The starting design was a nanobody modelled against a DUF5615 domain-containing protein, where it sat across a helix and the neighbouring loops.

Target sequence: MKFLADENVPASVVRMLENAGVHIRSIGADTPGISDRDVMKYALEEERIILTFDKDFGELAIKDTICPVPGVILLRLPGMKPDQLAGFITQILTSRDDWDGHFSVIEKERIRMRPLPPP

Starting nanobody sequence: EVQLVESGGGLVQPGGSLRLSCAASGFIVNDNYTAWYRQAPGKGRELVAGITRRGSINYADSVKGRFTISRDNAKNTLYLQMNSLRPEDTAVYYCAALVPSYETGLYVMHWGQGTLVTVSS

Folding the sequences together gives this model.
């Protein structure tokens, strides 16, 4: 399962996830200043599930009728340091294989998932 | 220059079938995300079916089981087979492709001119 981290996921967290064996690409490192809609085009073309802290980007990905992204994971983890984030996210991402086709919200004590709307 | 040219639209009775074709130039269909969209009068453009470069296919729920997207590498052409057509399928159908911009490397969505499909008694 492949992931695409948007610009607001810290580069240090992405590197720690990669080192833990998560197949993840950081769009912020590869293409600085890219628009949210262009991130969605990359996610669709590369068949990657989007990983983001940005609630507004998550909402755009759900509402968009043009780019049916493979999945969206919204992280809502306030107050966690980068090392804590990487460990926690690695455990959650590797604990299940049903992320595809869903909008998922990861909170400290729960995961909420719903199917992405049809186009 | 990227070009997409749709054909095969027309008037058909409910329950009928049509096959849409999209001849592509300036890029290779099998190397890019390609899709069919439609736009009914007074409505927004919506995805009907898409196929990724690796062959993963996505259909709108409203057409699943009735429509089939396919591509022919030798003809560089994208197809949409539409079976069991209904009046609500009436729309202008557009071929689309994500192609990297030569200048920036960013993906740009390219659109054909559209072909009208009318499903009516």
């Amino acid at each position: 399962m492949k992931f695409l981290a948007d610009e607001n996921v810290p580069a240090s967290v992405v590197r720690m996830l990669e080192n833990a064996g998560v197949h993840i690409r950081s769009i912020g490192a590869d293409t600085p200043g890219i628009s949210d809609r262009d991130v969605m085009k990359y996610a669709l073309e590369e068949e990657r599930i989007i990983l983001t802290f940005d609630k507004d980007f998550g909402e755009l990905a759900i509402k968009d009728t043009i780019c049916p992204v493979p999945g969206v994971i919204l992280l809502r983890l306030p107050g966690m340091k980068p090392d804590q984030l990487a460990g926690f996210i690695t455990q959650i991402l590797t604990s299940r294989d049903d992320w595809d086709g869903h909008f998922s919200v990861i909170e400290k004590e729960r995961i909420r998932m719903r199917p992405l709307p049809p186009p | 220059e990227v070009q997409l040219v749709e054909s095969g639209g027309g008037l058909v009775q409910p329950g009928g079938s049509l096959r849409l074709s999209c001849a592509a130039s300036g890029f290779i269909v099998n190397d890019n995300y390609t899709a069919w969209y439609r736009q009914a009068p007074g409505k927004g453009r919506e995805l009907v079916a898409g196929i990724t470069r690796r062959g993963s296919i996505n259909y709108a729920d409203s057409v699943k089981g009735r429509f089939t997207i396919s591509r022919d590498n030798a003809k560089n052409t994208l197809y949409l087979q539409m079976n069991s057509l209904r009046p609500e399928d009436t729309a202008v159908y557009y071929c689309a492709a994500l192609v990297p911009s030569y200048e920036t490397g960013l993906y740009v969505m390219h659109w054909g001119q559209g072909t009208l499909v009318t499903v009516s008694s």

Binding was never measured; all structures and outcomes were computed. Residues are numbered sequentially along each chain, not by an antibody scheme.

The binder's CDR3 lay against Lys41, Tyr42, Leu44 and Glu45 of the target helix, with CDR1 alongside and CDR2 at target Glu47. The framework met the target's Thr65 to Pro68 loop and C-terminal prolines. Each candidate carried one binder mutation and was compared with the template, the best design up to that point.

Leucine 98, which rested against target Lys41 and Leu44, was mutated to methionine. The resulting binder was predicted to grip less firmly than the template. No reliable pose emerged, but a flexible chain may fill this site less well than branched leucine.

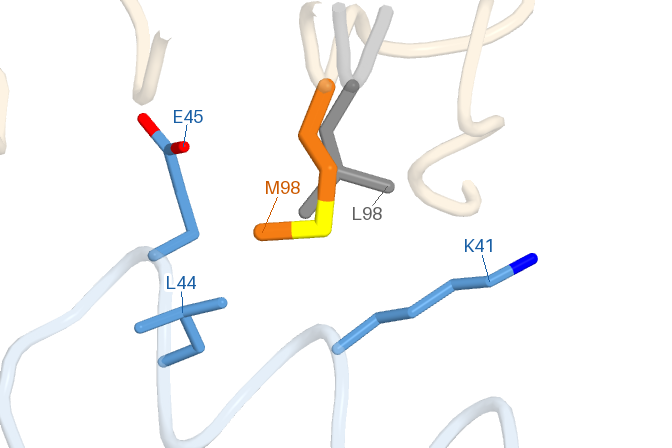
Leucine 98 (gray) to methionine (orange), with target Lys41, Leu44 and Glu45 (blue). Only one of the repeated predictions is pictured each time, with dashes for its possible hydrogen bonds; some don't hold up in repeat predictions, and the text doesn't count them.

Tyrosine 33 to arginine replaced a CDR1 residue that touched target Leu44 and made a backbone hydrogen bond with Glu45. Predicted affinity trailed the template's by a wide margin. The binder could not be placed with confidence; a charged group probably suits the nonpolar Leu44 poorly.

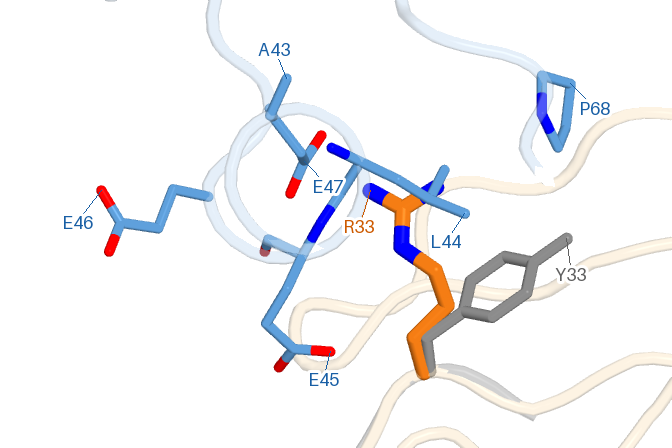
Tyrosine 33 to arginine, overlaid on the template pose, with target Leu44, Glu45 and Pro68.

Threonine 52 to arginine altered a CDR2 residue that lay against target Glu47 and hydrogen-bonded to it. The mutation was predicted to strengthen binding greatly and was carried forward. Arg52 contacted target Glu47 and Pro70 and formed a salt bridge with Asp100, suggesting that length and positive charge suit this acidic patch. Elsewhere, binder Arg54 gained a backbone hydrogen bond to Glu47 and binder Leu98 reached Glu45, while binder Arg45 and Ser56 lost their hydrogen bonds to Thr65 and Glu47, respectively.

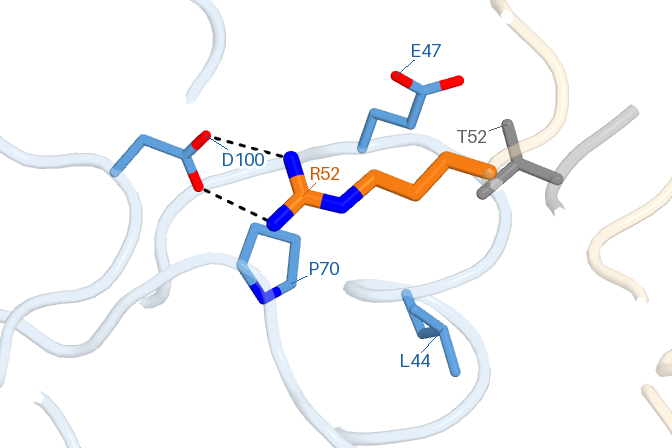
Threonine 52 to arginine, with target Glu47, Pro70 and Asp100.

Tyrosine 107 to lysine changed a CDR3 ring that covered target Lys41, Tyr42 and Glu45 and hydrogen-bonded to Glu46. In the model, this candidate looked like a far worse binder than the template. Its pose was uncertain, but positive charge apparently could not replace the ring, despite the nearby glutamates.

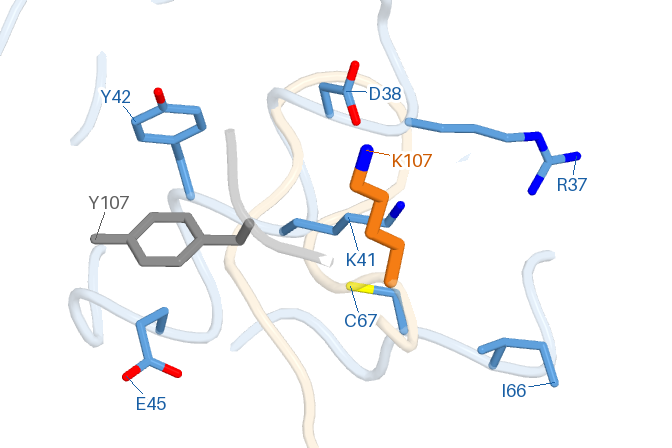
Tyrosine 107 to lysine, overlaid on the template pose, with target Lys41, Tyr42 and Glu45.

Arginine 54, which lay near the like charge of target Lys2 and held Glu47 through packing and a backbone hydrogen bond, was mutated to glutamate. The modelled grip was much less firm than the template's. No dependable structure resulted; repulsion from Glu47 may have outweighed any attraction to Lys2.

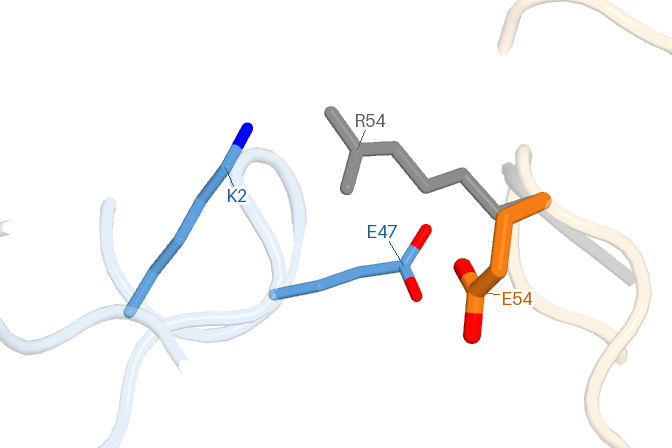
Arginine 54 to glutamate, overlaid on the template pose, with target Lys2 and Glu47.

Tyrosine 107 to arginine replaced the ring spanning target Lys41, Tyr42 and Glu45. Computed affinity fell far short of the template's. The placement was unresolved, though even a flat guanidinium group seemed a poor substitute for an aromatic ring.

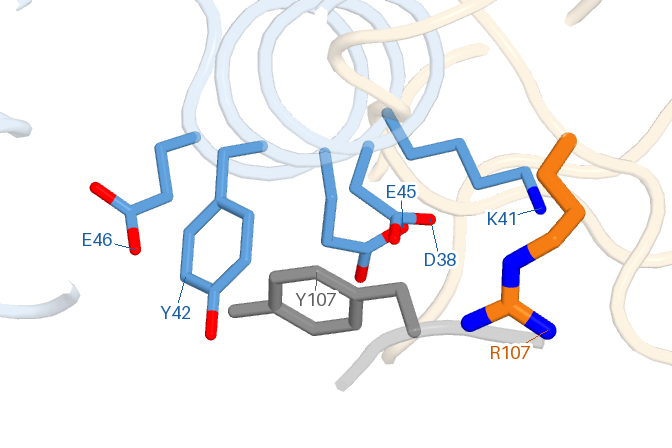
Tyrosine 107 to arginine, overlaid on the template pose, with target Lys41, Tyr42, Glu45 and Glu46.

Leucine 106 to phenylalanine enlarged a CDR3 side chain that leaned on target Tyr42. This was predicted to weaken binding severely. Phe106 touched target Thr31 instead of Tyr42, possibly because the rigid ring did not fit where leucine had.

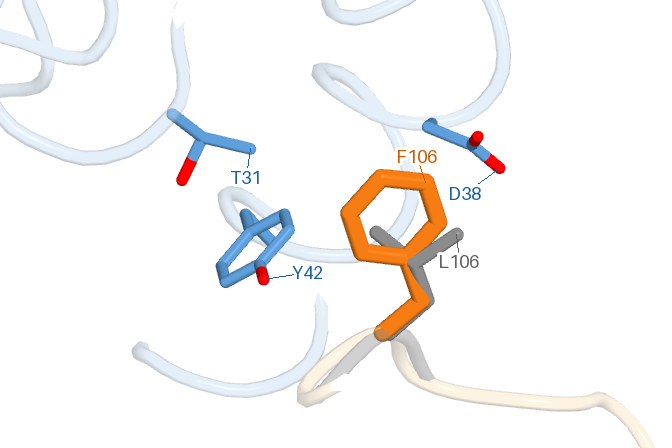
Leucine 106 to phenylalanine, with target Thr31, Asp38 and Tyr42.

Arginine 53 to tyrosine changed a CDR2 residue that only grazed target Glu45 and Glu47. The candidate appeared, by prediction, a much poorer binder than the template. It had no trustworthy pose, and the slight original contacts did not explain the loss, although longer-range attraction to the glutamates may matter.

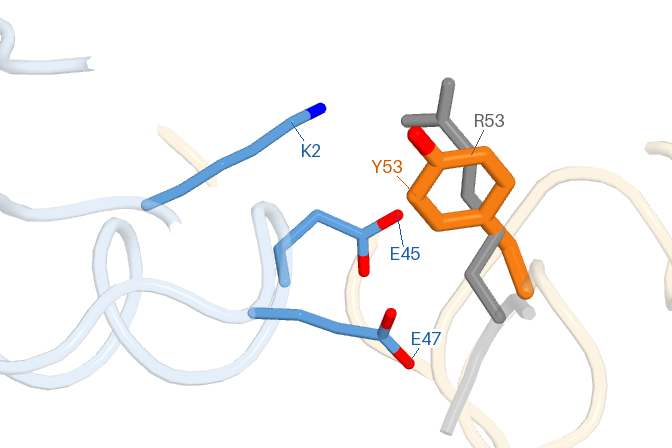
Arginine 53 to tyrosine, with target Lys2, Glu45 and Glu47.

Arginine 52, which contacted target Glu47 and Pro70 and paired with Asp100, was mutated to serine. This yielded a binder expected to hold far less firmly than the template. Its contacts could not be assigned, but serine is uncharged and presumably too short to reach Asp100.

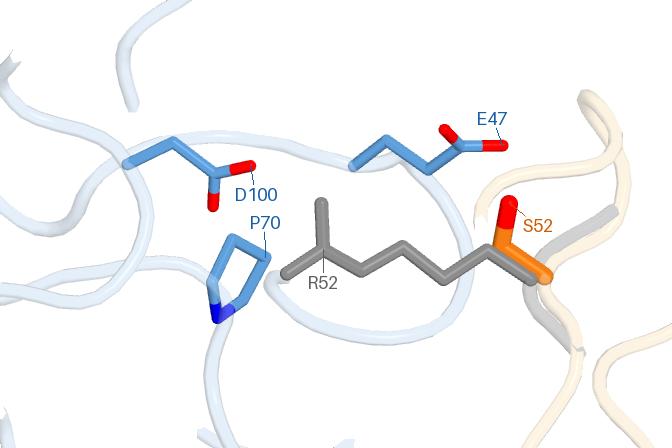
Arginine 52 to serine, overlaid on the template pose, with target Glu47, Pro70 and Asp100.

Arginine 52 to valine put a branched, nonpolar group in place of the same salt-bridging residue. Predicted affinity lay far below the template's. Val52 touched only target Glu47, while binder Arg54 lost its hold on Glu47 and binder Leu98 parted from Glu45. The arginine thus seemed to support neighbouring contacts as well as its own.

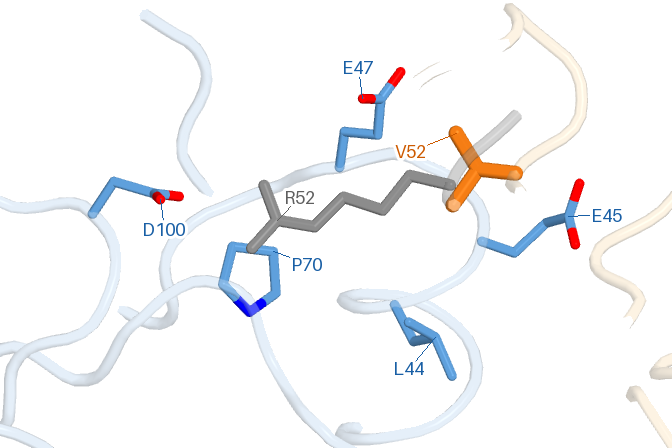
Arginine 52 to valine, with target Glu45, Glu47, Pro70 and Asp100.

Serine 56 to arginine lengthened a CDR2 residue that scarcely met target Glu47. The mutation was computed to strengthen binding, and this candidate became the template. Arg56 lay against target Asp100 and formed a salt bridge with it, probably reinforcing the attraction supplied by binder Arg52.

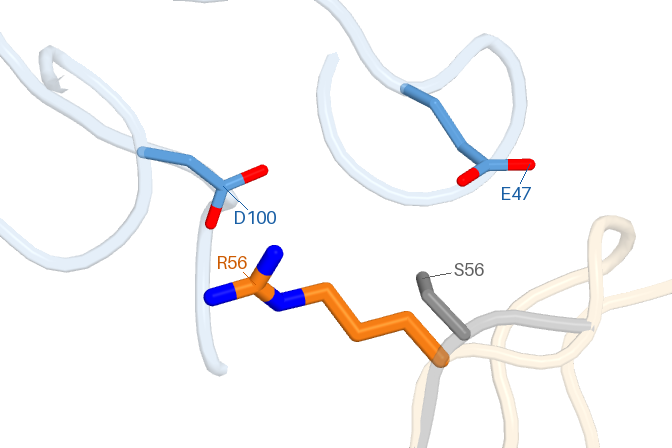
Serine 56 to arginine, with target Glu47 and Asp100.

Tyrosine 107, now against target Lys41, Tyr42, Glu45 and Glu46 and still hydrogen-bonded to Glu46, was mutated to aspartate. As modelled, the candidate looked far weaker than the template. No clear pose was obtained; a short acid would probably sacrifice packing and repel the glutamates.

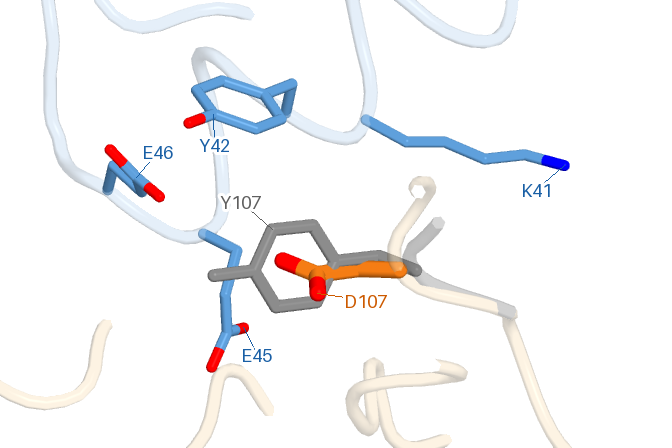
Tyrosine 107 to aspartate, overlaid on the template pose, with target Lys41, Tyr42, Glu45 and Glu46.

Tyrosine 107 to histidine offered a smaller ring to the same helical surface. The binder was predicted to grip about as firmly as the template, which was retained. His107 kept target Tyr42 and Glu45 but not Lys41 or Glu46, and binder Leu106 gained contact with target Ile34. The ring therefore seemed more important than the hydrogen bond.

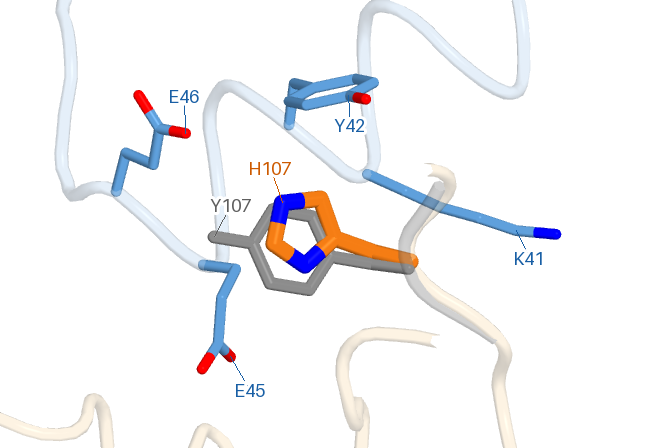
Tyrosine 107 to histidine, with target Lys41, Tyr42, Glu45 and Glu46.

Methionine 109 to phenylalanine changed a CDR3 residue that just brushed target Ile66. Its computed affinity exceeded the template's, and the mutation was kept. Phe109 nestled against target Lys41, Ile66 and Cys67, and binder Arg45 also came to rest on Ile66. The ring likely filled space between helix and loop.

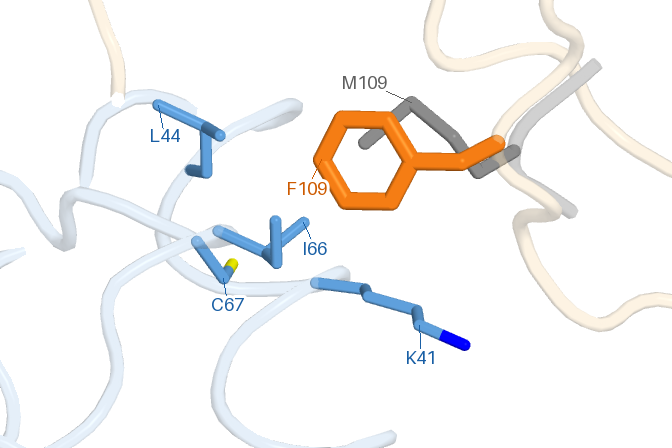
Methionine 109 to phenylalanine, with target Lys41, Ile66 and Cys67.

Leucine 106, still against target Tyr42, was mutated to tryptophan. The prediction was that this weakened binding sharply. The binding geometry remained uncertain, but the indole may have been too bulky for the site.

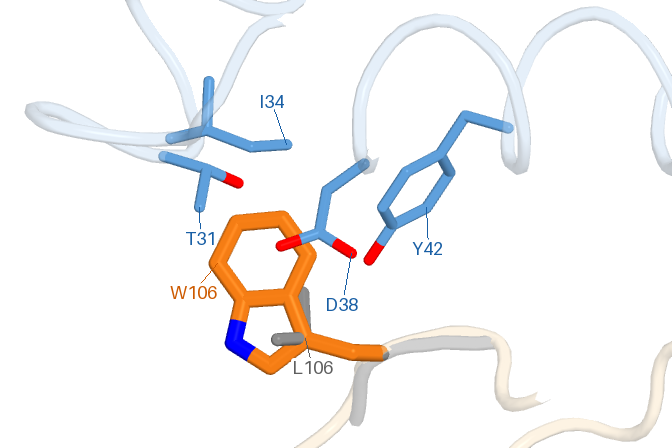
Leucine 106 to tryptophan, overlaid on the template pose, with target Thr31, Ile34, Asp38 and Tyr42.

Leucine 106 to phenylalanine, at the same Tyr42 contact, was repeated with Arg56 and Phe109 now in the binder. In the model it looked like a worse binder than the template. This time Phe106 retained target Tyr42 and added Thr31 and Asp38, so lost contacts did not explain the result; leucine's shape may simply fit better.

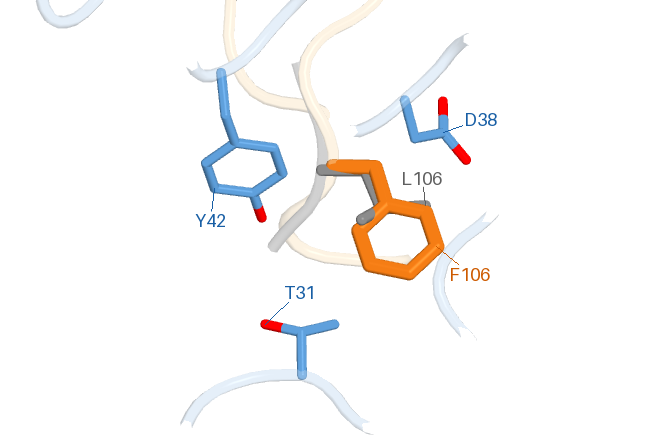
Leucine 106 to phenylalanine, with target Thr31, Asp38 and Tyr42.

Tyrosine 107 to tryptophan enlarged the ring that, in this template, touched target Lys41, Tyr42 and Glu45. The predicted grip was less firm than the template's. Trp107 kept Tyr42 and Glu45, and binder Arg53 gained a salt bridge with Glu45. Histidine had also given up Lys41 without evident cost, so bulk was the likelier cause.

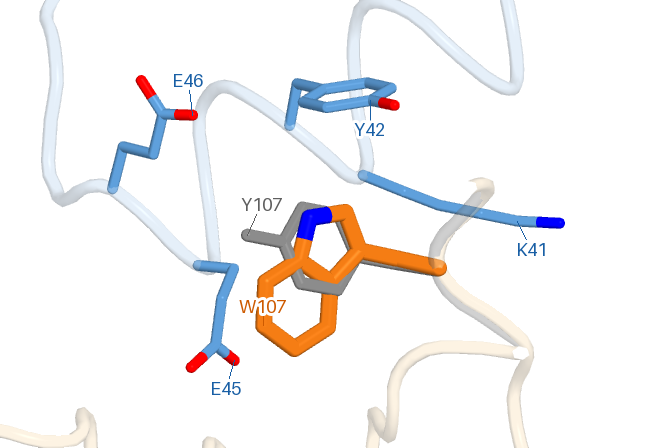
Tyrosine 107 to tryptophan, with target Lys41, Tyr42, Glu45 and Glu46.

Tyrosine 33, by now against target Leu44 and Pro68 and still making its backbone hydrogen bond with Glu45, was mutated to alanine. Modelled affinity lagged far behind the template's. No pose was well defined, but the result, like that for arginine, suggested that the ring's packing was needed.

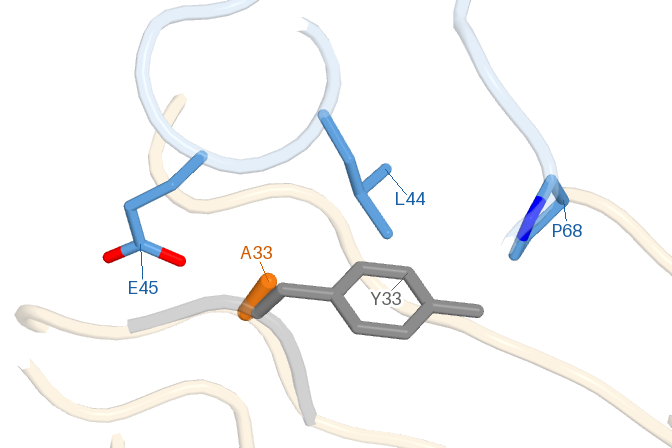
Tyrosine 33 to alanine, overlaid on the template pose, with target Leu44, Glu45 and Pro68.

Arginine 56 to lysine exchanged the basic side chain that lay against target Asp100 and paired with its charge. Predicted binding was essentially unchanged, and the template kept arginine. Lys56 preserved the salt bridge without the packing, implying that charge was the main requirement.

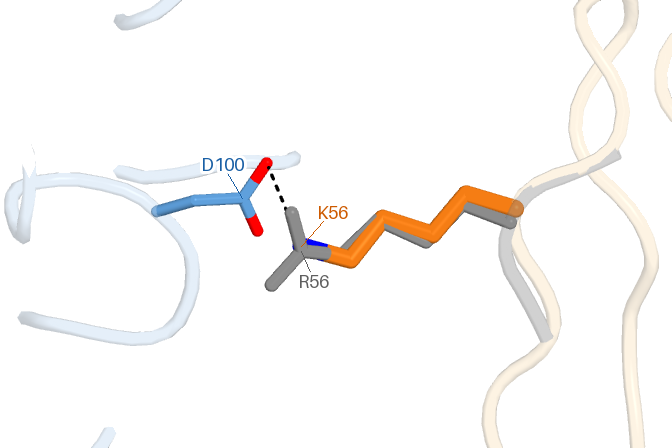
Arginine 56 to lysine, with target Asp100.

The best design overall combined threonine 52 to arginine, serine 56 to arginine and methionine 109 to phenylalanine. Its interface was modelled with confidence, and it was predicted to bind far more strongly than the starting design.

Final nanobody sequence: EVQLVESGGGLVQPGGSLRLSCAASGFIVNDNYTAWYRQAPGKGRELVAGIRRRGRINYADSVKGRFTISRDNAKNTLYLQMNSLRPEDTAVYYCAALVPSYETGLYVFHWGQGTLVTVSS

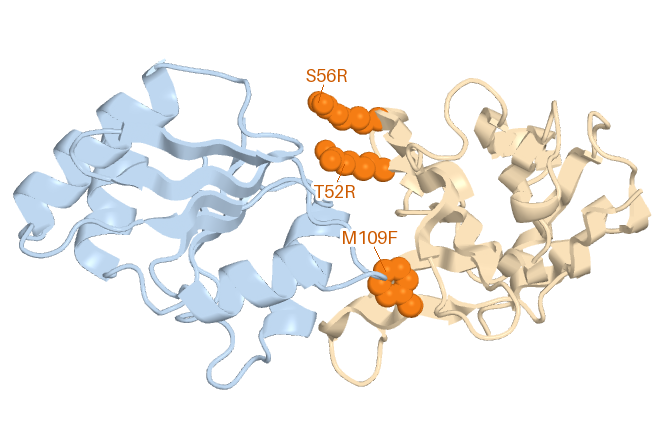
The final complex, with the target pale blue, the binder pale orange and side chains differing from the start as orange spheres.

The predictions favored a binder with a positively charged CDR2 facing target Glu47 and Asp100: arginine at 52, arginine or lysine at 56, and the arginines at 53 and 54 left in place. Along the target helix and adjacent loop, they favored closely fitted nonpolar and aromatic side chains: tyrosine at 33, leucine at 98 and 106, tyrosine or histidine at 107, and phenylalanine at 109. Binder framework residues Tyr37, Arg45, Leu47 and Trp111 held the target loop around Ile66, and binder Gly105 made a backbone hydrogen bond to Tyr42, although none of these was varied. The predictions disfavored short side chains at 52, tyrosine at 53, an acid at 54, loss of the ring at 33 or 107, methionine at 98, large aromatic rings at 106 and tryptophan at 107.